# Antibody Fv variants against a PTS EIIB type-2 domain

The binder covers a surface built around a glycine-rich loop on a PTS EIIB type-2 domain-containing protein from Bacilli. Around the loop lie a helix with exposed hydrophobic side chains, an asparagine- and valine-bearing loop, and two aspartates.

Target: MNILTVCGMGSGSSLILKMNVDEILEAEGRDAEVEACDIGSVGAHSADLILATRDFKDPLEEYSVDKIFLGNVVDKVAIKKELDKYFEGKGN

Starting Fv: VH: EVQLVESGAEVKKPGSSVKVSCKASGYTFLNGSIHWVRQAPGQGLEWMGGIIPYLDKAYYAQKFQGRVTITADESTSTAYMELSSLRSEDTAVYYCARIDLNSEEPFDVWGQGTTVTVSS VL: QSALTQPASVSGSLGQSVTISCTGTSSDVSNLNYVSWYQQHPGKAPNLMIYETFRASGVSNRFSGSKSGNTASLTISGLQAEDEADYYCSSFLGMMTYVFGGGTKLTVL

Modelled complex:
Amino acid sequence: MNILTVCGMGSGSSLILKMNVDEILEAEGRDAEVEACDIGSVGAHSADLILATRDFKDPLEEYSVDKIFLGNVVDKVAIKKELDKYFEGKGN
Amino acid sequence: EVQLVESGAEVKKPGSSVKVSCKASGYTFLNGSIHWVRQAPGQGLEWMGGIIPYLDKAYYAQKFQGRVTITADESTSTAYMELSSLRSEDTAVYYCARIDLNSEEPFDVWGQGTTVTVSS
Amino acid sequence: QSALTQPASVSGSLGQSVTISCTGTSSDVSNLNYVSWYQQHPGKAPNLMIYETFRASGVSNRFSGSKSGNTASLTISGLQAEDEADYYCSSFLGMMTYVFGGGTKLTVL
Repeated sequence: MNILTVCGMGSGSSLILKMNVDEILEAEGRDAEVEACDIGSVGAHSADLILATRDFKDPLEEYSVDKIFLGNVVDKVAIKKELDKYFEGKGN
Repeated sequence: EVQLVESGAEVKKPGSSVKVSCKASGYTFLNGSIHWVRQAPGQGLEWMGGIIPYLDKAYYAQKFQGRVTITADESTSTAYMELSSLRSEDTAVYYCARIDLNSEEPFDVWGQGTTVTVSS
Repeated sequence: QSALTQPASVSGSLGQSVTISCTGTSSDVSNLNYVSWYQQHPGKAPNLMIYETFRASGVSNRFSGSKSGNTASLTISGLQAEDEADYYCSSFLGMMTYVFGGGTKLTVL
């Protein structure tokens, strides 16, 4: 499974999201590839799931990939909650 | 009411160091990065470096590598820029500027600028 | 020497449109990445106007940005006296690093 974390240019938020998601997935024993990119590079990547902040809802609408929009990239509790919902909906 | 408030003007001798502070308010400090941009009299803007306090990681322009140190103190919501081995060409206004990690707008809030004068 | 080249000055009359260019000029900036534009009035800090082709919050629709290849442009329509300022482009170089153009002084005639 390929997960893409998306941010605005130079913010570092996609790297922070990647770090937090890697940590959560490791603690839960889930096997997924997580890659960080900026909004301008999304089209160059293949992904099963995109994580981004809510400001990217409209720019990412054109991609048919599953998406999770987060309020705060440093809130690991909220990120875990959204990831758990997603994986439960997927049946694993 | 996001604000960045910088420390006061400094007059320094060549060869000394200066440390400028940037106190942030109106947002959660770990939700942003702080960058330093200087402007010599009559000249353009020059990016010096920045820090992501959440990661405790700083990044520097190659020109300033080895002379500049950027740090942050989460407990006071304050970033610092220290420039060593000062020369007359380091006379400038030093701005801090924020990037909100949850926004797509770069450098959306700026400090008022700190004038540093290097003279003998 | 900045890796982004801007004209030193441009001028326009009240009510006209002007365009300010920003071109990558080094091997590290062979394609502009995520250009942003800043307005600076004398004695004031810069103010974000445009990022990529989008207006920053609260910025008049008289300001617009475009990008084609290695050149970005800021266009100001319906020039007003308060538009007289210095304008800087900035580009992201990767690894949390940035560069600013040399700046363009806009004179409103």

All structures and outcomes here are computed, not measured in an assay. HC and LC mark the binder's heavy and light chains, each numbered sequentially rather than by an antibody scheme. Each candidate is built on and compared with the baseline, the best design so far.

## The CDR3 loops of both chains

The HC S103T + LC F92Y candidate is predicted to bind about as well as the start. HC position 103 only grazes target D55 as either serine or threonine. LC Y92 keeps the ring against target M9 and G10 and also reaches D38, with no evident benefit. Neither swap is kept.

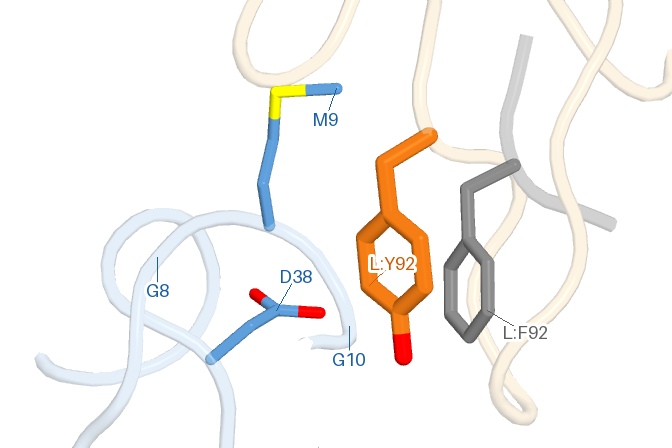
LC F92Y, with the old side chain in gray, the new one in orange, and target G8, M9, G10 and D38 in blue. Dashes in these pictures mark polar contacts in a single prediction; the text follows the consensus of the predictions, so the two can differ.

After HC L101M + HC N102T, the binder is expected to bind more loosely, so the baseline stands. HC L101 lies against target S11 and I16 and makes a backbone hydrogen bond to S13, while HC N102 touches target T53 and bonds to the V73 backbone. The candidate cannot be placed reliably, leaving its contacts and each swap's role unknown.

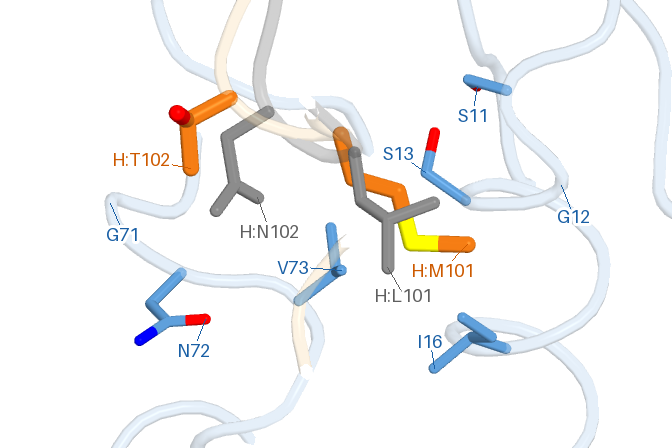
HC L101M + HC N102T overlaid on the baseline pose, near target S11, S13, I16 and V73.

With LC Y98F in place, modelled binding stays about the same, and the tyrosine is retained. Phenylalanine still rests on target G10 but cannot hydrogen-bond to its backbone. That bond appears to add little in this baseline.

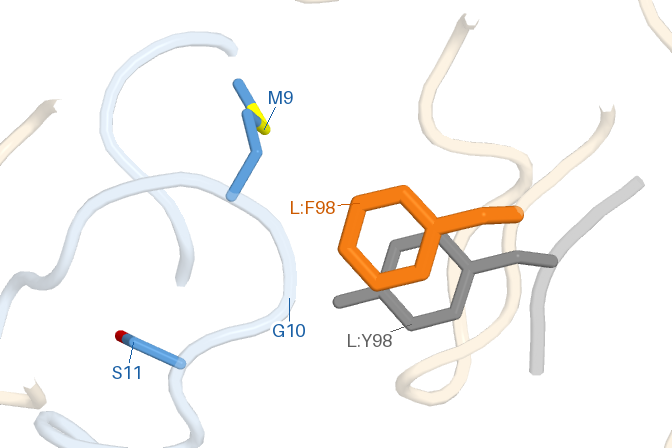
LC Y98F beside target M9, G10 and S11.

## The helix face and neighboring loops

According to the prediction, HC Y54W binds much like the baseline, which stays. This CDR-H2 tyrosine covers target I16, M19 and V74 and hydrogen-bonds to N20. Tryptophan lies against I16, N20 and V74 without the bond, suggesting that either aromatic ring serves.

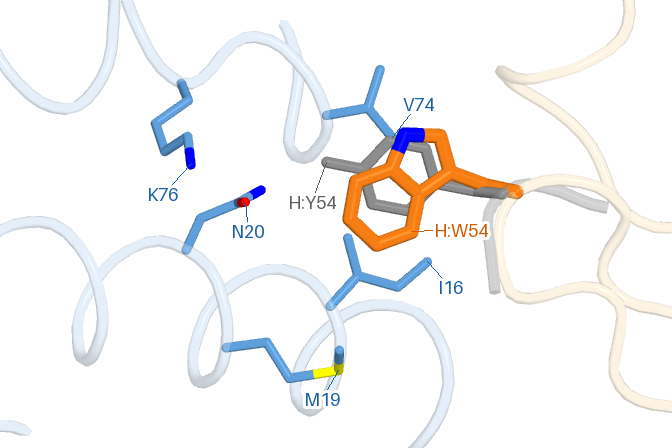
HC Y54W among target I16, M19, N20 and V74.

The computed affinity of HC E104D + LC M96N is essentially unchanged, and the pair is not kept. The shorter HC acid still touches target F56 and still puts negative charge near D55. LC N96 only brushes target S11 and G12, where methionine lies along G10 through G12.

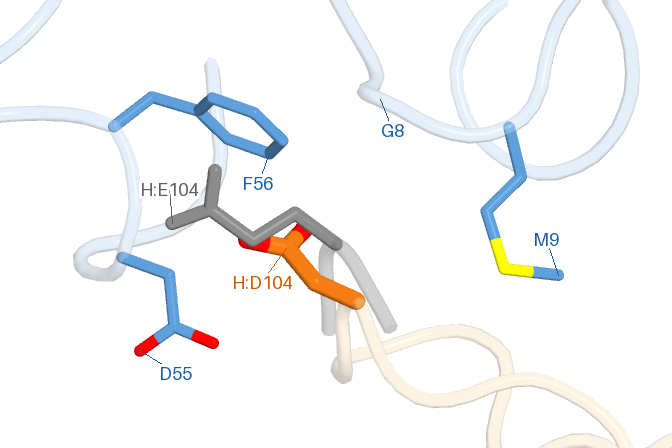
HC E104D near target D55 and F56.

The HC L101V candidate is predicted to bind better and becomes the baseline. Valine keeps target I16 and gains V73, giving up leucine's S11 contact and the backbone bond to S13. CDR-H2 also engages more of the helix: HC I52 meets target I16, HC Y54 rests against N20, and HC L55 reaches L15. Meanwhile, LC M96 loses target S11. The shorter side chain may let the heavy chain settle closer.

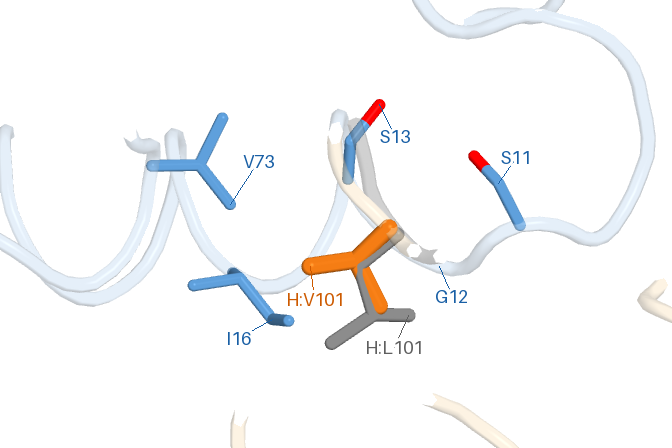
HC L101V beside target S11, S13, I16 and V73.

After HC V101Y, the binder is expected to bind far more loosely, and valine stays. No reliable bound arrangement emerges for this candidate. A likely reason is that the space valine occupies by target I16 and V73 cannot take an aromatic ring.

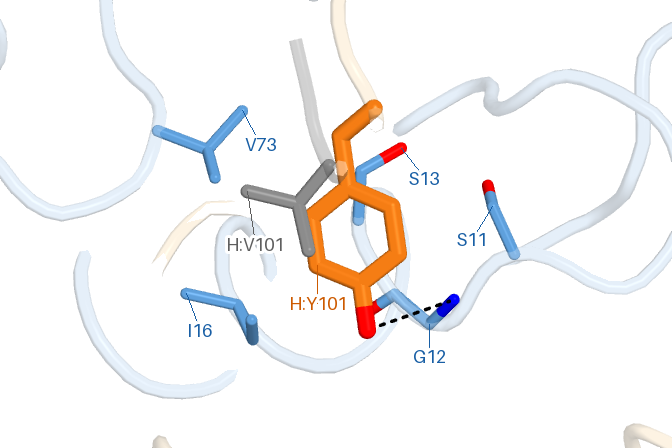
HC V101Y beside target S13, I16 and V73.

With HC N102V in place, modelled binding is weaker, so the swap is dropped. In this baseline, the asparagine hydrogen-bonds to target N72 and the V73 backbone. Valine has no polar side-chain group and only skims target T53 and D55, while HC V101 trades its I16 contact for S13. The amide probably helps anchor CDR-H3.

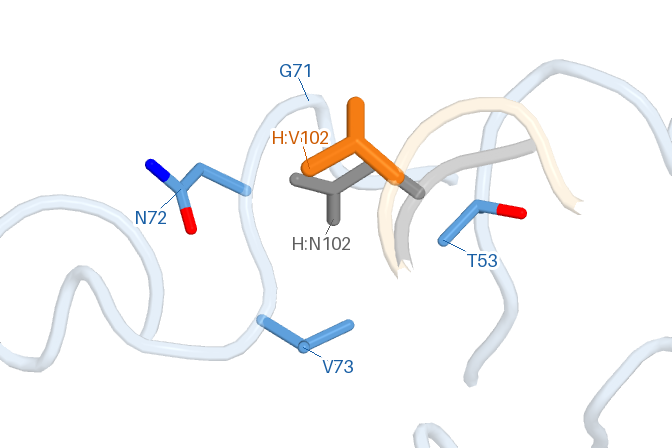
HC N102V near target T53, N72 and V73.

The prediction puts HC L55I about level with the baseline, which keeps leucine. Isoleucine holds target I16 and M19 but loses L15, so that contact seems dispensable.

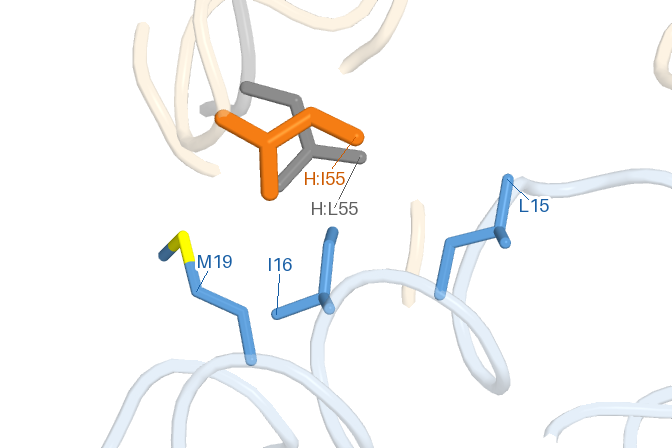
HC L55I against target L15, I16 and M19.

The computed affinity of HC H35Y + HC Y54F is also about the same, and neither swap carries forward. HC Y35 hydrogen-bonds to the backbone of target G10, a residue the histidine hardly reaches. HC F54 keeps the contacts with target I16, M19, N20 and V74 but loses the N20 bond. Elsewhere, HC S33 bonds to the target S11 backbone, LC M96 meets G12, and HC E104 nears the like-charged D55. Gains and losses may cancel, or each may be small.

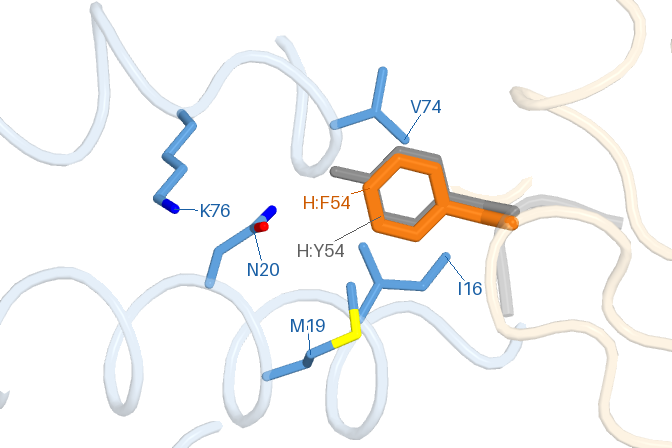
HC Y54F among target I16, M19, N20 and V74.

## The glycine-rich loop

The HC S33N + LC F92K candidate is predicted to bind better and becomes the baseline. In CDR-H1, asparagine hydrogen-bonds to the target S11 backbone, where serine makes only glancing contact. LC K92 keeps phenylalanine's contacts with target M9 and G10, adding a bond to the G8 backbone and a salt bridge with D38. LC M95 gains target L15, LC M96 loses its packing against G10, and HC E104 sits near D55. Since the swaps arrive together, neither can take the credit alone.

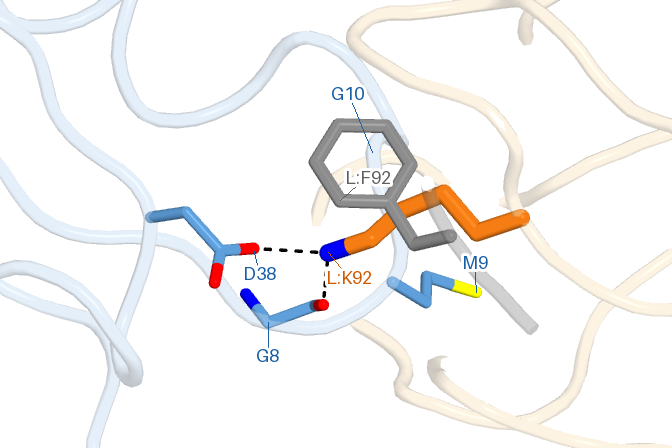
LC F92K beside target G8, M9, G10 and D38.

After LC K92A, the binder is expected to bind tighter still, and alanine carries forward alongside HC N33. It gives up the salt bridge and the G8 bond and scarcely reaches target M9 and G10. In exchange, LC Y98 gains target M9, LC M96 gains G12, and HC V101 makes a backbone bond to S13. Removing bulk may let the surrounding residues seat better, outweighing lysine's own contacts.

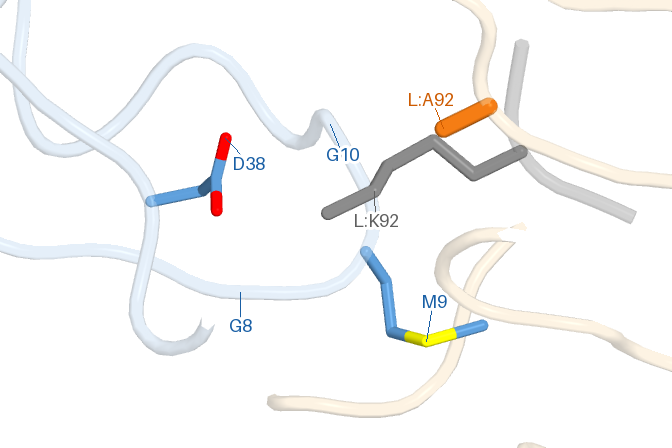
LC K92A beside target G8, M9, G10 and D38.

With LC Y98A in place, modelled binding is weaker, and tyrosine stays. Here the tyrosine lies against target M9 and G10 and hydrogen-bonds to the backbone from M9 through S11, whereas alanine just grazes M9. HC H35 and HC I99 pick up target G10, but the backbone bonds from HC V101 to S13 and LC M96 to G10 disappear. Given the earlier tolerance of phenylalanine, the ring probably matters more than the hydroxyl, though the baselines differ.

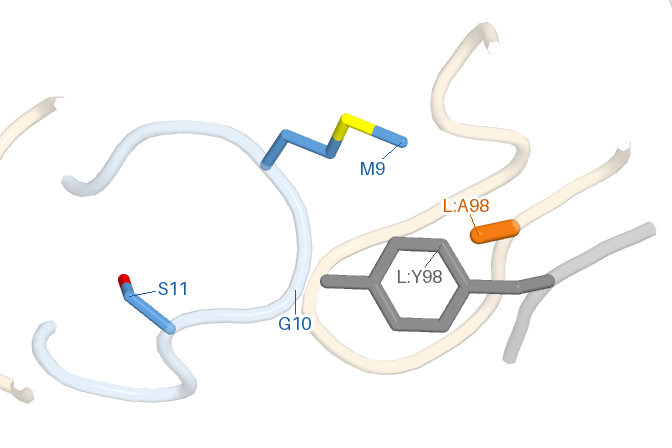
LC Y98A beside target M9, G10 and S11.

## CDR-H3 beside the helix

According to the prediction, HC V101I binds worse than the baseline and is dropped. Isoleucine keeps the backbone bond to target S13 and still touches I16 and V73, so the contacts do not explain the loss. A tight size limit would fit this result and those for leucine and tyrosine.

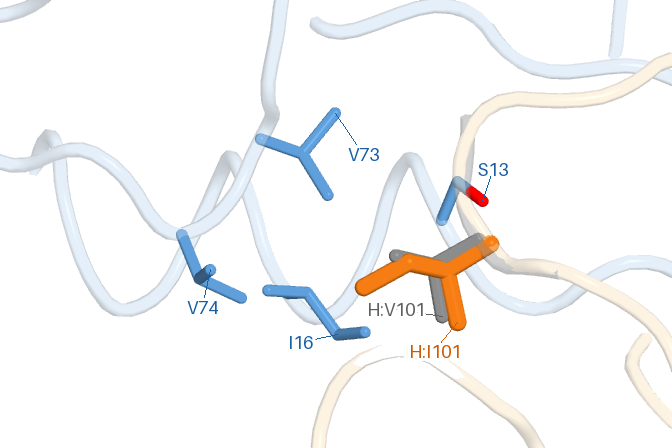
HC V101I near target S13, I16, V73 and V74.

The computed affinity of HC V101I + HC P106M is lower too, leaving the baseline unchanged. Isoleucine again matches valine's contacts, while methionine loses proline's contact with target M9 and finds no stable partner. LC N33 gains target M9, but LC Y98 stops packing there and HC I99 loses S11. Isoleucine alone is already unfavorable, so methionine's share is unclear.

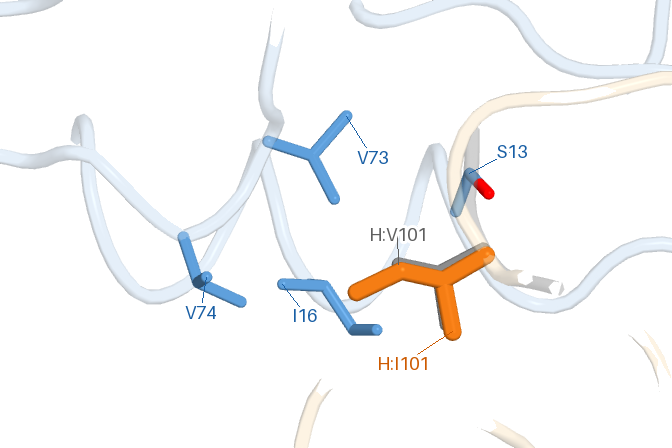
HC V101I in the paired candidate, near target S13, I16, V73 and V74.

## The whole interface

The best design carries HC S33N + HC L101V + LC F92A and is predicted to bind far better than the start, with a confidently modelled interface.

Final Fv: VH: EVQLVESGAEVKKPGSSVKVSCKASGYTFLNGNIHWVRQAPGQGLEWMGGIIPYLDKAYYAQKFQGRVTITADESTSTAYMELSSLRSEDTAVYYCARIDVNSEEPFDVWGQGTTVTVSS VL: QSALTQPASVSGSLGQSVTISCTGTSSDVSNLNYVSWYQQHPGKAPNLMIYETFRASGVSNRFSGSKSGNTASLTISGLQAEDEADYYCSSALGMMTYVFGGGTKLTVL

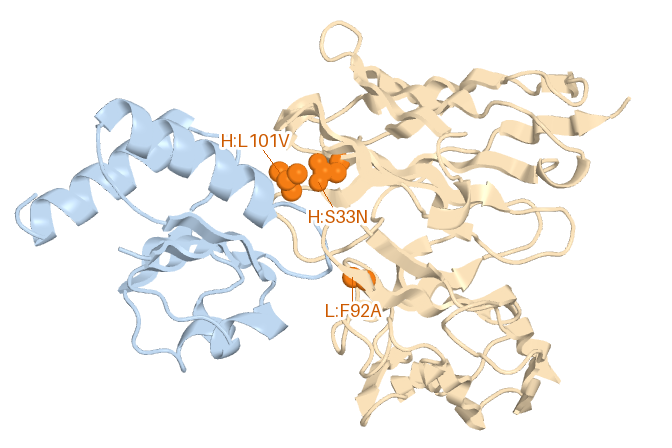
The final complex, with the target in pale blue, the binder in pale orange, and side chains that differ from the start as orange spheres.

The predictions favor hydrogen bonds to the backbone of the target's glycine-rich loop, supplied by HC N33, LC M96 and LC Y98, with an aromatic ring at LC 98 and a small residue at LC 92. LC Y34, never varied, bonds to target D38 through G40. Against the helix, they favor compact valine at HC 101 and accept any of the tested aromatics at HC 54 and leucine or isoleucine at HC 55. Target N72 and V73 are best served by asparagine at HC 102. They argue against enlarging HC 101, removing the HC 102 amide, stripping the LC 98 ring, or keeping lysine at LC 92 just for its salt bridge.